The target is ribosome hibernation promoting factor from the Bacteroidota/Chlorobiota group.

Here is its sequence: MDIHFTARKFKPHQAIRDHALATIKKLDKYFDGIVRSDIILSFEGKDPSLKTAEINVHVFGSVLIAKERSDEFLKSIDMALEKIERQLDKYKAKHRAKNKKTLRKIKEVDVVEQIEE

And here is our starting minibinder: PRILNIRVKGLTFVLIFEGDNVTVYFEKTGESKTFPIEDLKKPQSQDYNVKDGDKEIHVRIKLEYDEDDDDLDIYFYINGDLYHVILNI

A model of the two together, with the target as the first chain:
């Protein structure tokens, strides 16, 4: 799967980036049909103590989205992953993969959330 | 408010979460509808027929709130193709 990491308006410590990438990599064990995962780190509004992690997972014909915040990026990443894992279980139960995936169908669904409120 | 722009097959839907409500705005028609999230425990659908030049596009959006996981399931049926967004709220 393709993994895209973004840190909005800051340079994360390497340990945070490494944890985010390793955490997303675990999703391969849950479902081999994941094509792309985006992880976006940010601060909530102008409050540097509110550290947000958003995970967007692209599978065939679907996008799974979870967002968490806490006082630590590592914690927010772990909490967001747990929600994605539950959503993957729901996706697998509702969508039994029968056909090969195409990049065109994957690109036909995209979700962009406004991060600052 | 939490605002999501969902682009599906070149069509744009904007979801606006404010309080206990979600508003669905369909950019192509300018139509909007607001649902109390509690009401979405029963699936609710909206249908549109939209012309793109000489072609007709049949669009259905279905929303269902899964209270056990606190997820909003959003289904898009566009000319027989099904697309799905699972959004944790």
């Amino acid at each position: 799967m393709d993994i895209h990491f973004t840190a909005r308006k800051f340079k994360p410590h390497q340990a945070i980036r490494d944890h985010a990438l390793a955490t997303i990599k675990k999703l391969d064990k849950y479902f081999d049909g994941i094509v792309r995962s985006d992880i976006i780190l940010s601060f909530e509004g102008k409050d540097p103590s509110l550290k947000t992690a958003e995970i967007n997972v692209h599978v065939f014909g679907s996008v799974l989205i979870a967002k968490e915040r806490s006082d630590e990026f590592l914690k927010s990443i772990d909490m967001a992953l747990e929600k994605i894992e539950r959503q993957l279980d729901k996706y697998k139960a509702k969508h039994r993969a029968k056909n090969k995936k195409t990049l065109r169908k994957i690109k036909e669904v995209d979700v962009v959330e406004q991060i600052e409120e | 408010p939490r605002i999501l722009n969902i682009r599906v097959k070149g069509l744009t839907f904007v979801l606006i979460f404010e309080g206990d409500n979600v508003t669905v705005y369909f950019e192509k028609t300018g139509e909007s509808k607001t649902f109390p999230i509690e009401d979405l425990k029963k699936p609710q659908s909206q249908d549109y027929n939209v012309k793109d030049g000489d072609k007709e596009i049949h669009v259905r959006i279905k929303l269902e709130y899964d209270e056990d996981d606190d997820d909003l399931d959003i289904y898009f049926y566009i000319n027989g193709d099904l697309y799905h967004v699972i959004l944790n709220i």

Every structure, and every verdict on whether binding rises, falls or holds, is computed rather than measured.

## Variant 1: D81→E

We begin with binder residue D81, which only grazes the target's K105. Once D81→E is introduced, the predicted interaction persists essentially unaltered. The longer glutamate finds no lasting partner, and the binder's H84 loses a hydrogen bond to target H95, apparently at little cost. Our template, meaning the best design so far, remains the starting sequence.

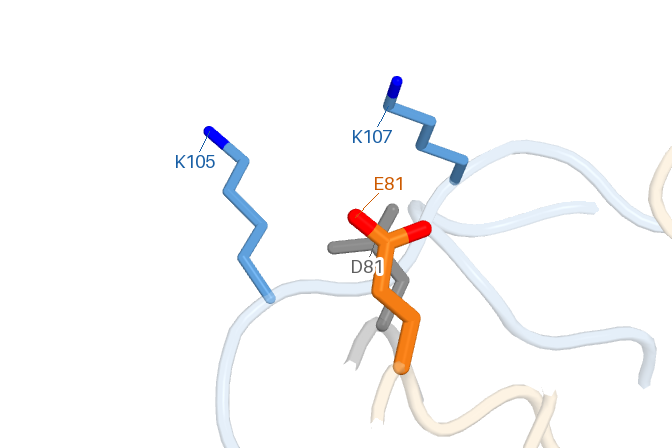
Here is D81→E near target K105 and K107, with the old side chain in gray, the new one in orange and target residues in blue. Here and below, any dashes link polar atoms that lie close in one sampled model; the discussion ignores those that don't recur across predictions.

## Variant 2: H84→T

Along the same binder strand, H84 pairs its backbone with target G61 and V63, and also hydrogen-bonds to target S62 and H95. The predicted effect of H84→T on binding is favorable, so this becomes our template.

Threonine keeps the backbone pairing but gives up the other bonds, while binder D69, D73 and I86 gain contacts with target K90. Perhaps a smaller side chain lets the strand settle more snugly.

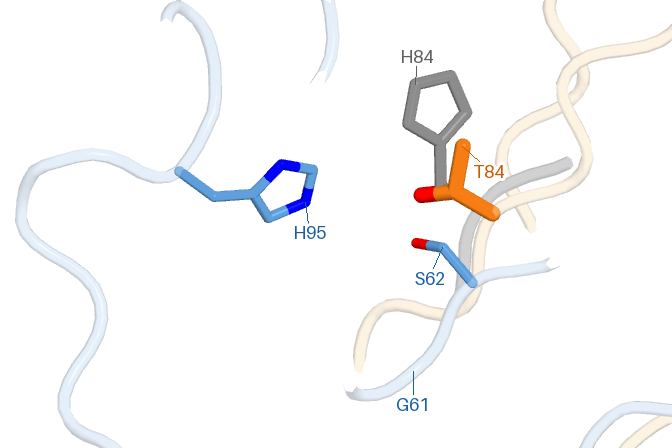
We see H84→T with target G61, S62 and H95.

## Variant 3: N5→S

Now turn to the binder's first strand, where N5 pairs backbone to backbone with target V112. All told, the N5→S variant is predicted to bind no differently. Serine makes the same pairing, which presumably asks little of the side chain. We keep the template.

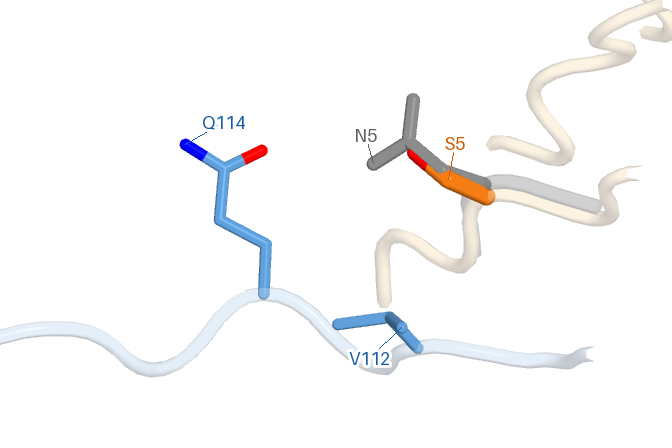
N5→S appears beside target V112 and Q114.

## Variant 4: K62→E

The binder's K62 has no persistent contact with the target. Once K62→E reverses its charge, the modelled interaction strengthens, and we carry this replacement forward alongside T84.

Glutamate has no steady partner either. Elsewhere, binder L82 now rests against target K94 and H95, and binder T84 bonds to that histidine, while binder D69 and Y75 lose polar links to target K90 and K94, respectively. Extra negative charge may suit this lysine-rich target surface, but no direct contact explains the gain.

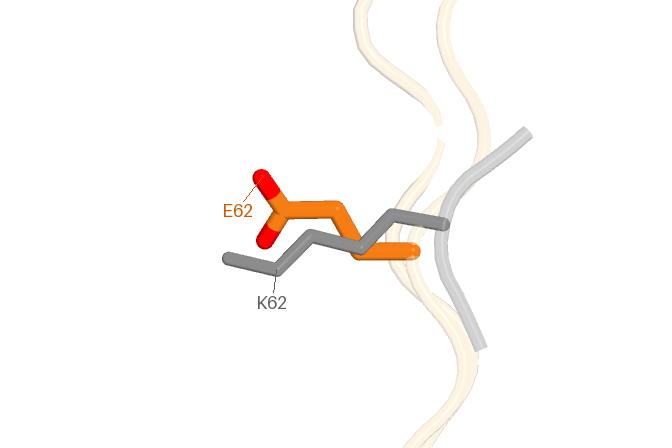
This is K62→E, with no target residue near enough to draw.

## Variant 5: T84→N

Binder T84 currently pairs with the backbone of target G61 and V63 and hydrogen-bonds to target H95. For T84→N, the computed effect on binding is strongly unfavorable, so threonine stays.

Asparagine keeps the pairing and both touches and bonds to target S62. Binder D69 and Y75 recover their polar links, but binder L82 and D73 lose their packing against the target helix. Asparagine is a poorer strand former, and its amide may fit awkwardly here.

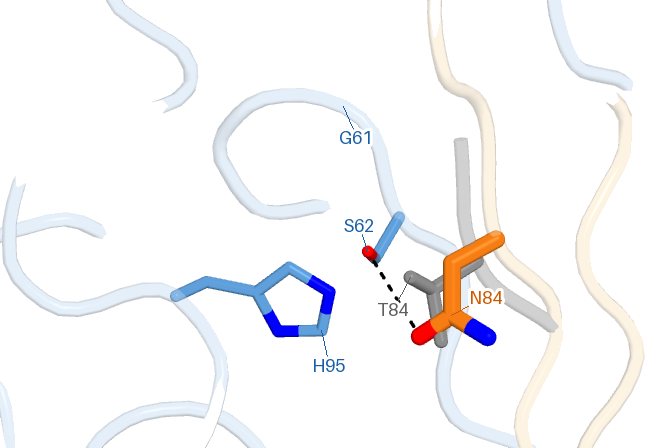
T84→N is shown among target G61, S62 and H95.

## Variant 6: Y75→E

The binder's Y75 lies against target K94. On balance, the Y75→E variant is expected to bind more weakly, and we set it aside.

You might imagine a salt bridge, but glutamate hardly reaches the lysine. Binder L82 also slips off it, and binder T84 switches its hydrogen bond from target H95 to S62. The ring probably gives the lysine's hydrocarbon stem a surface that glutamate cannot supply.

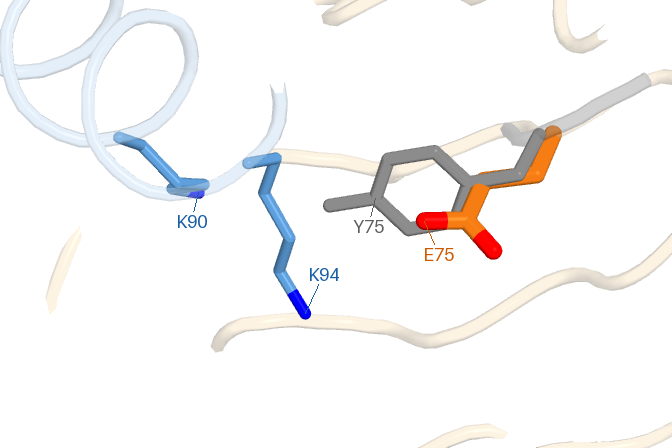
We see Y75→E beside target K90 and K94.

## Variant 7: D81→G

In the present template, binder D81 leans on target K105. Once D81→G removes the side chain, the predicted interaction holds about level. Glycine makes no lasting target contact, which suggests that this packing contributes little. The template keeps its aspartate.

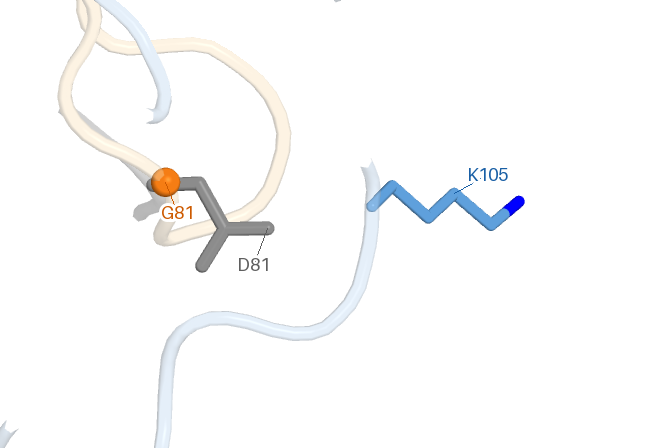
Here is D81→G next to target K105.

## Variant 8: D73→R

Binder D73 sits against target K90 and forms a salt bridge with it. The prediction for D73→R marks its effect on binding as unfavorable, so we retain aspartate.

Arginine still touches the lysine, but now positive faces positive. Binder D71 loses its hold on target Q87, and although binder D69 picks up contacts with target K83 and K90, these seem too little to offset the repulsion.

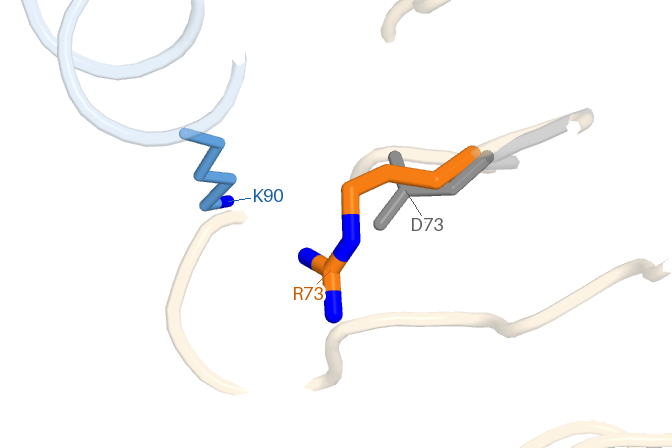
D73→R is drawn with target K90.

## Variant 9: Y75→H

Back to binder Y75 and its packing against target K94. All told, the Y75→H variant binds about as well in the model, and the template stands.

Histidine preserves that packing, and binder K9 gains a salt bridge to target E108. Taken with the glutamate result, this suggests that a flat ring matters more here than tyrosine's hydroxyl.

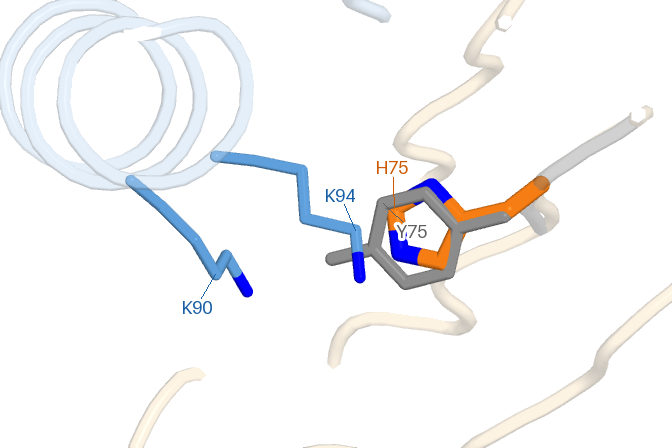
This view shows Y75→H with target K90 and K94.

## Variant 10: N88→D

Binder N88 pairs with the backbone of target I65, touches target A66 and K83, and hydrogen-bonds to that lysine. Once N88→D is introduced, the predicted interaction weakens, and we leave the replacement behind.

Aspartate keeps the pairing and packing, and bonds to the backbone of target K67 instead of to K83. It also brings a negative charge close to target E68. That repulsion plausibly outweighs the new links from binder D69 and D71 to target K83.

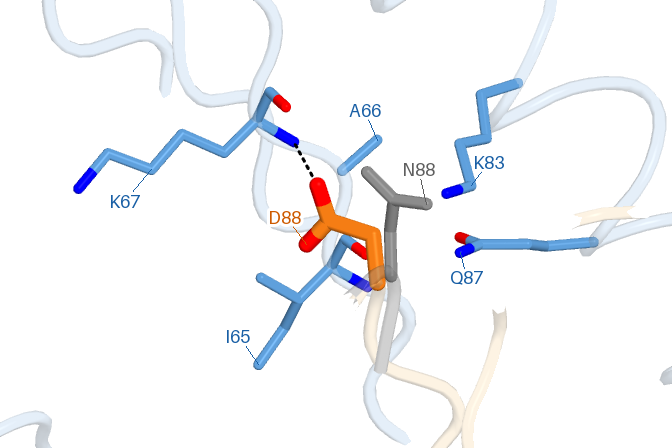
N88→D appears with target I65, A66, K67, K83 and Q87.

## Variant 11: D71→V

The binder's D71 touches and hydrogen-bonds to target Q87, and forms a salt bridge with target K90. The computed effect of D71→V on binding is severely unfavorable, and the template is unchanged.

No reliable bound arrangement emerges, so we cannot inspect new contacts. Valine's side chain can offer neither a charge nor a hydrogen bond, which is the likely trouble.

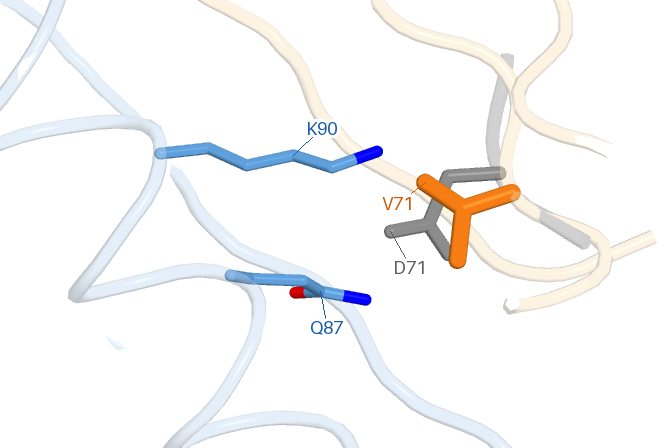
Here is D71→V with target Q87 and K90.

## Variant 12: I86→W

Binder I86 pairs with the backbone of target V63 and I65, and tucks its side chain among target L64, Q87 and K90. Overall, the I86→W variant is predicted to bind far more weakly, so isoleucine stays.

The binder can no longer be placed on the target with any certainty. A reasonable guess is that tryptophan is too bulky for this space between the target's strand and helix.

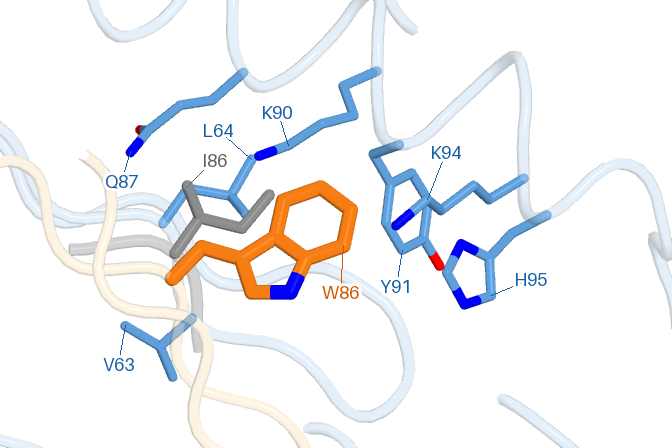
I86→W is shown amid target residues including L64, Q87, K90 and Y91.

## Variant 13: N5→S

We meet N5→S again, now in a template carrying E62, with binder N5 still paired to target V112. Once serine is introduced, the modelled interaction remains much as it was. The backbone pairing survives, apparently indifferent to the swap, and we do not adopt it.

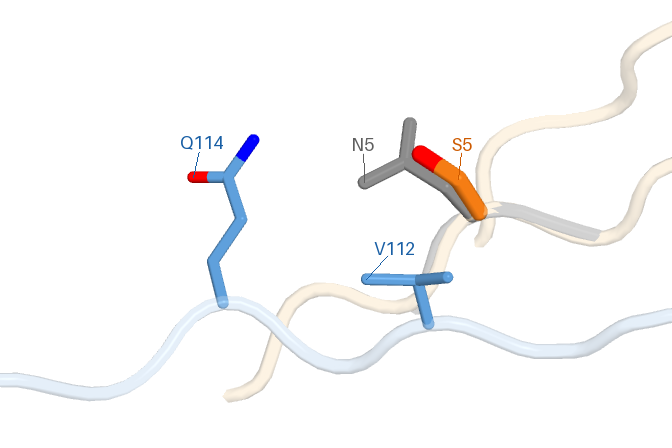
We see N5→S alongside target V112 and Q114.

## Variant 14: D81→E

D81→E also returns, this time with binder D81 resting against target K105. Its predicted effect on binding is essentially null. Glutamate rests on the same lysine with the same charge, so the extra length seems to buy nothing. We stay with the template.

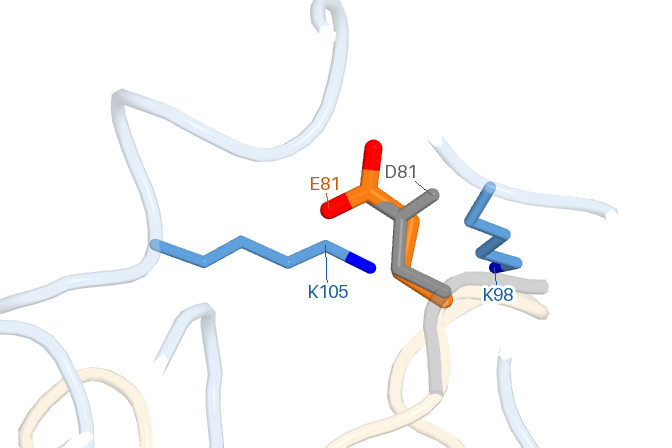
D81→E is drawn near target K98 and K105.

## Variant 15: T84→S

Consider binder T84 again, paired with target G61 and V63 and bonded to target H95. All told, the T84→S variant is predicted to bind more strongly, and it becomes the template, with E62 retained.

Serine keeps the pairing and hydrogen-bonds to target S62 in place of H95. Binder I86 now reaches target Y91, and binder D69 regains its salt bridge with target K90. Remember that asparagine also bonds to S62, so that bond alone cannot be the explanation. Across histidine, asparagine, threonine and serine, a small hydroxyl-bearing side chain appears to fit best.

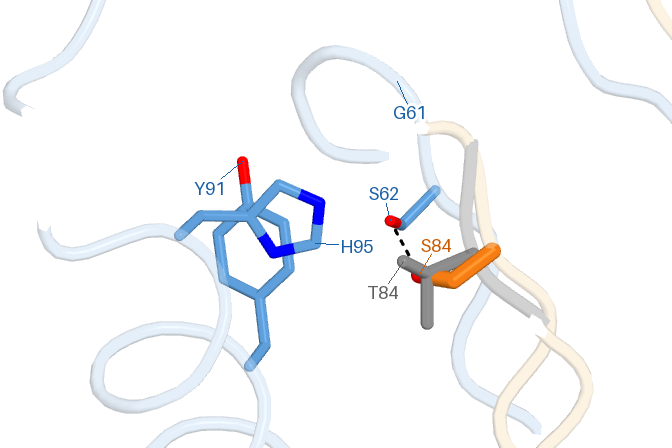
Here is T84→S among target G61, S62, Y91 and H95.

## Variant 16: N5→S

With S84 in place, binder N5 still makes its backbone pairing with target V112. Once N5→S is applied here, computed binding stays about the same. Serine again preserves the pairing, supporting the idea that the main chain does the work. Asparagine remains in the template.

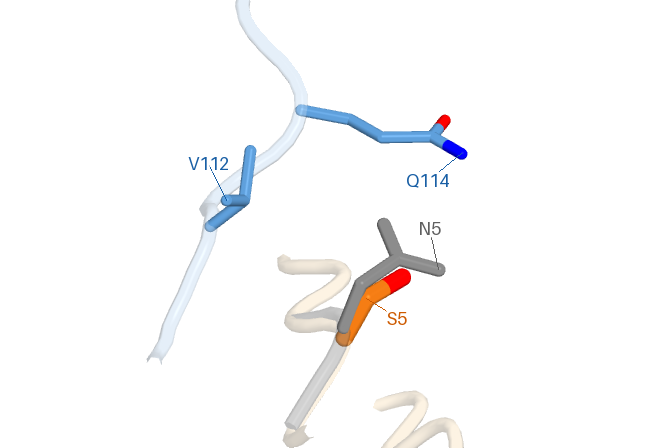
This view places N5→S by target V112 and Q114.

## Variant 17: L82→A

The binder's L82 lies across target K94 and H95. For L82→A, the expected effect on binding is unfavorable, so we keep leucine.

Alanine merely brushes target G61 and K105. Binder Y75 regains a hydrogen bond to target K94, but binder I86 and N88 lose contact with target Y91 and K67, respectively. Leucine's nonpolar reach probably helps seat the whole strand.

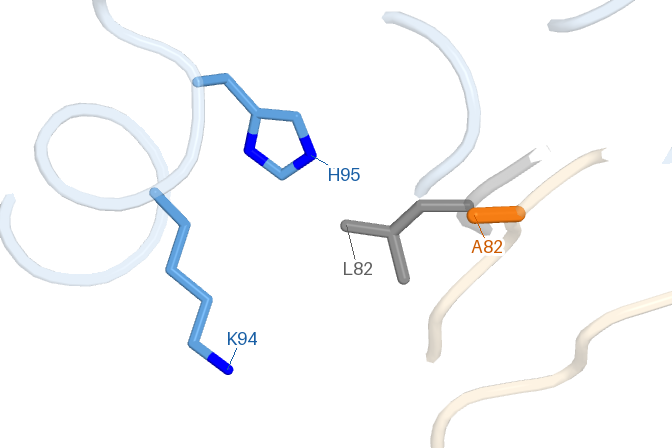
L82→A appears beside target K94 and H95.

## Variant 18: I86→V

Binder I86 now nestles against target L64, Q87, K90 and Y91. On balance, the I86→V variant binds more weakly in the model, and is not carried forward.

Valine holds the backbone pairing and still touches target L64 and Q87, but falls short of K90 and Y91. Binder D69 also loses its salt bridge to target K90. With tryptophan in mind, we can infer a space closely matched to isoleucine.

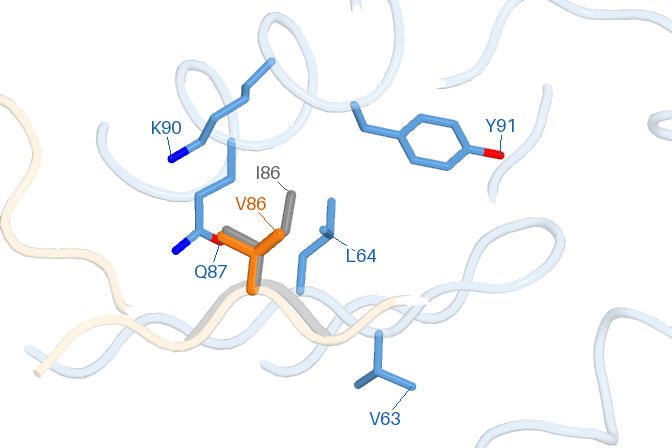
We see I86→V with target V63, L64, Q87, K90 and Y91.

## Variant 19: N88→S

Binder N88 bonds to the target backbone at I65 and K67, touches target A66 and K83, and hydrogen-bonds to the latter. Once N88→S is introduced, the predicted interaction is little changed, and the template stands.

Serine keeps the packing and backbone bonds but loses the bond to target K83, which binder D69 and D71 now engage, D69 leaving target K90. Unlike aspartate, serine brings no charge toward target E68, which may be why it is tolerated.

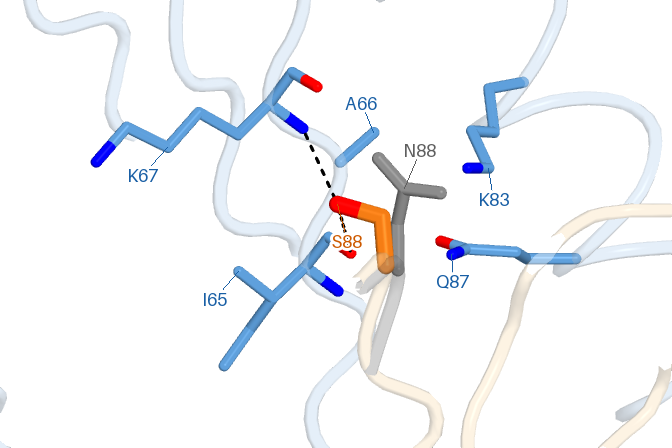
N88→S is shown with target I65, A66, K67, K83 and Q87.

## What this target wants

Our best design carries K62→E/H84→S, with serine reached by way of threonine, and it is predicted to bind far better than the start.

Here is its sequence: PRILNIRVKGLTFVLIFEGDNVTVYFEKTGESKTFPIEDLKKPQSQDYNVKDGDKEIHVRIELEYDEDDDDLDIYFYINGDLYSVILNI

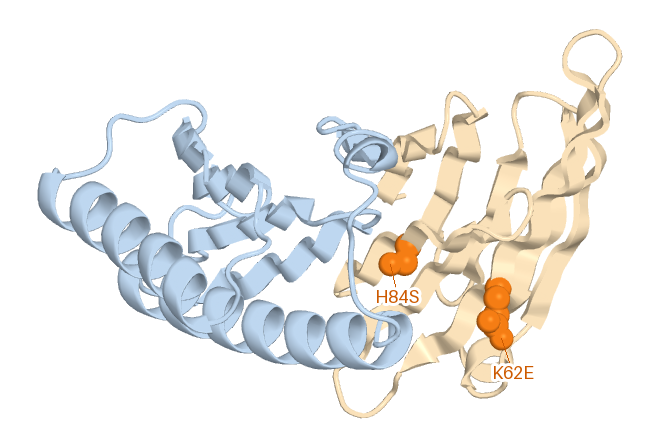
This is the whole final complex, with the target in pale blue, the binder in pale orange and the side chains that differ from the start as orange spheres.

So what do the predictions favor? The confidently modelled interface is built on strand pairing. Binder residues 3 to 9 run along target E108 to Q114, where position 5 accepts either asparagine or serine. Binder positions 84, 86 and 88 pair with target G61 to I65, and here side chains matter: the models prefer a small hydroxyl at 84, isoleucine at 86, and a neutral polar residue at 88.

Against the target helix, they favor binder aspartates around target K90, notably at 71 and 73, with a ring at binder 75 and leucine at 82 to cover target K94 and H95. They also prefer glutamate to lysine at binder 62, despite its lack of direct contact, while binder 81 is forgiving.

On the binder, the predictions advise most strongly against asparagine at 84, valine at 71 and tryptophan at 86. They also discourage trimming 82 or 86, or putting a positive charge at 73. And for all this target's lysines, acid is not welcome everywhere: keep it away from binder 75, where packing seems to count for more, and from binder 88, which sits near the target's own E68.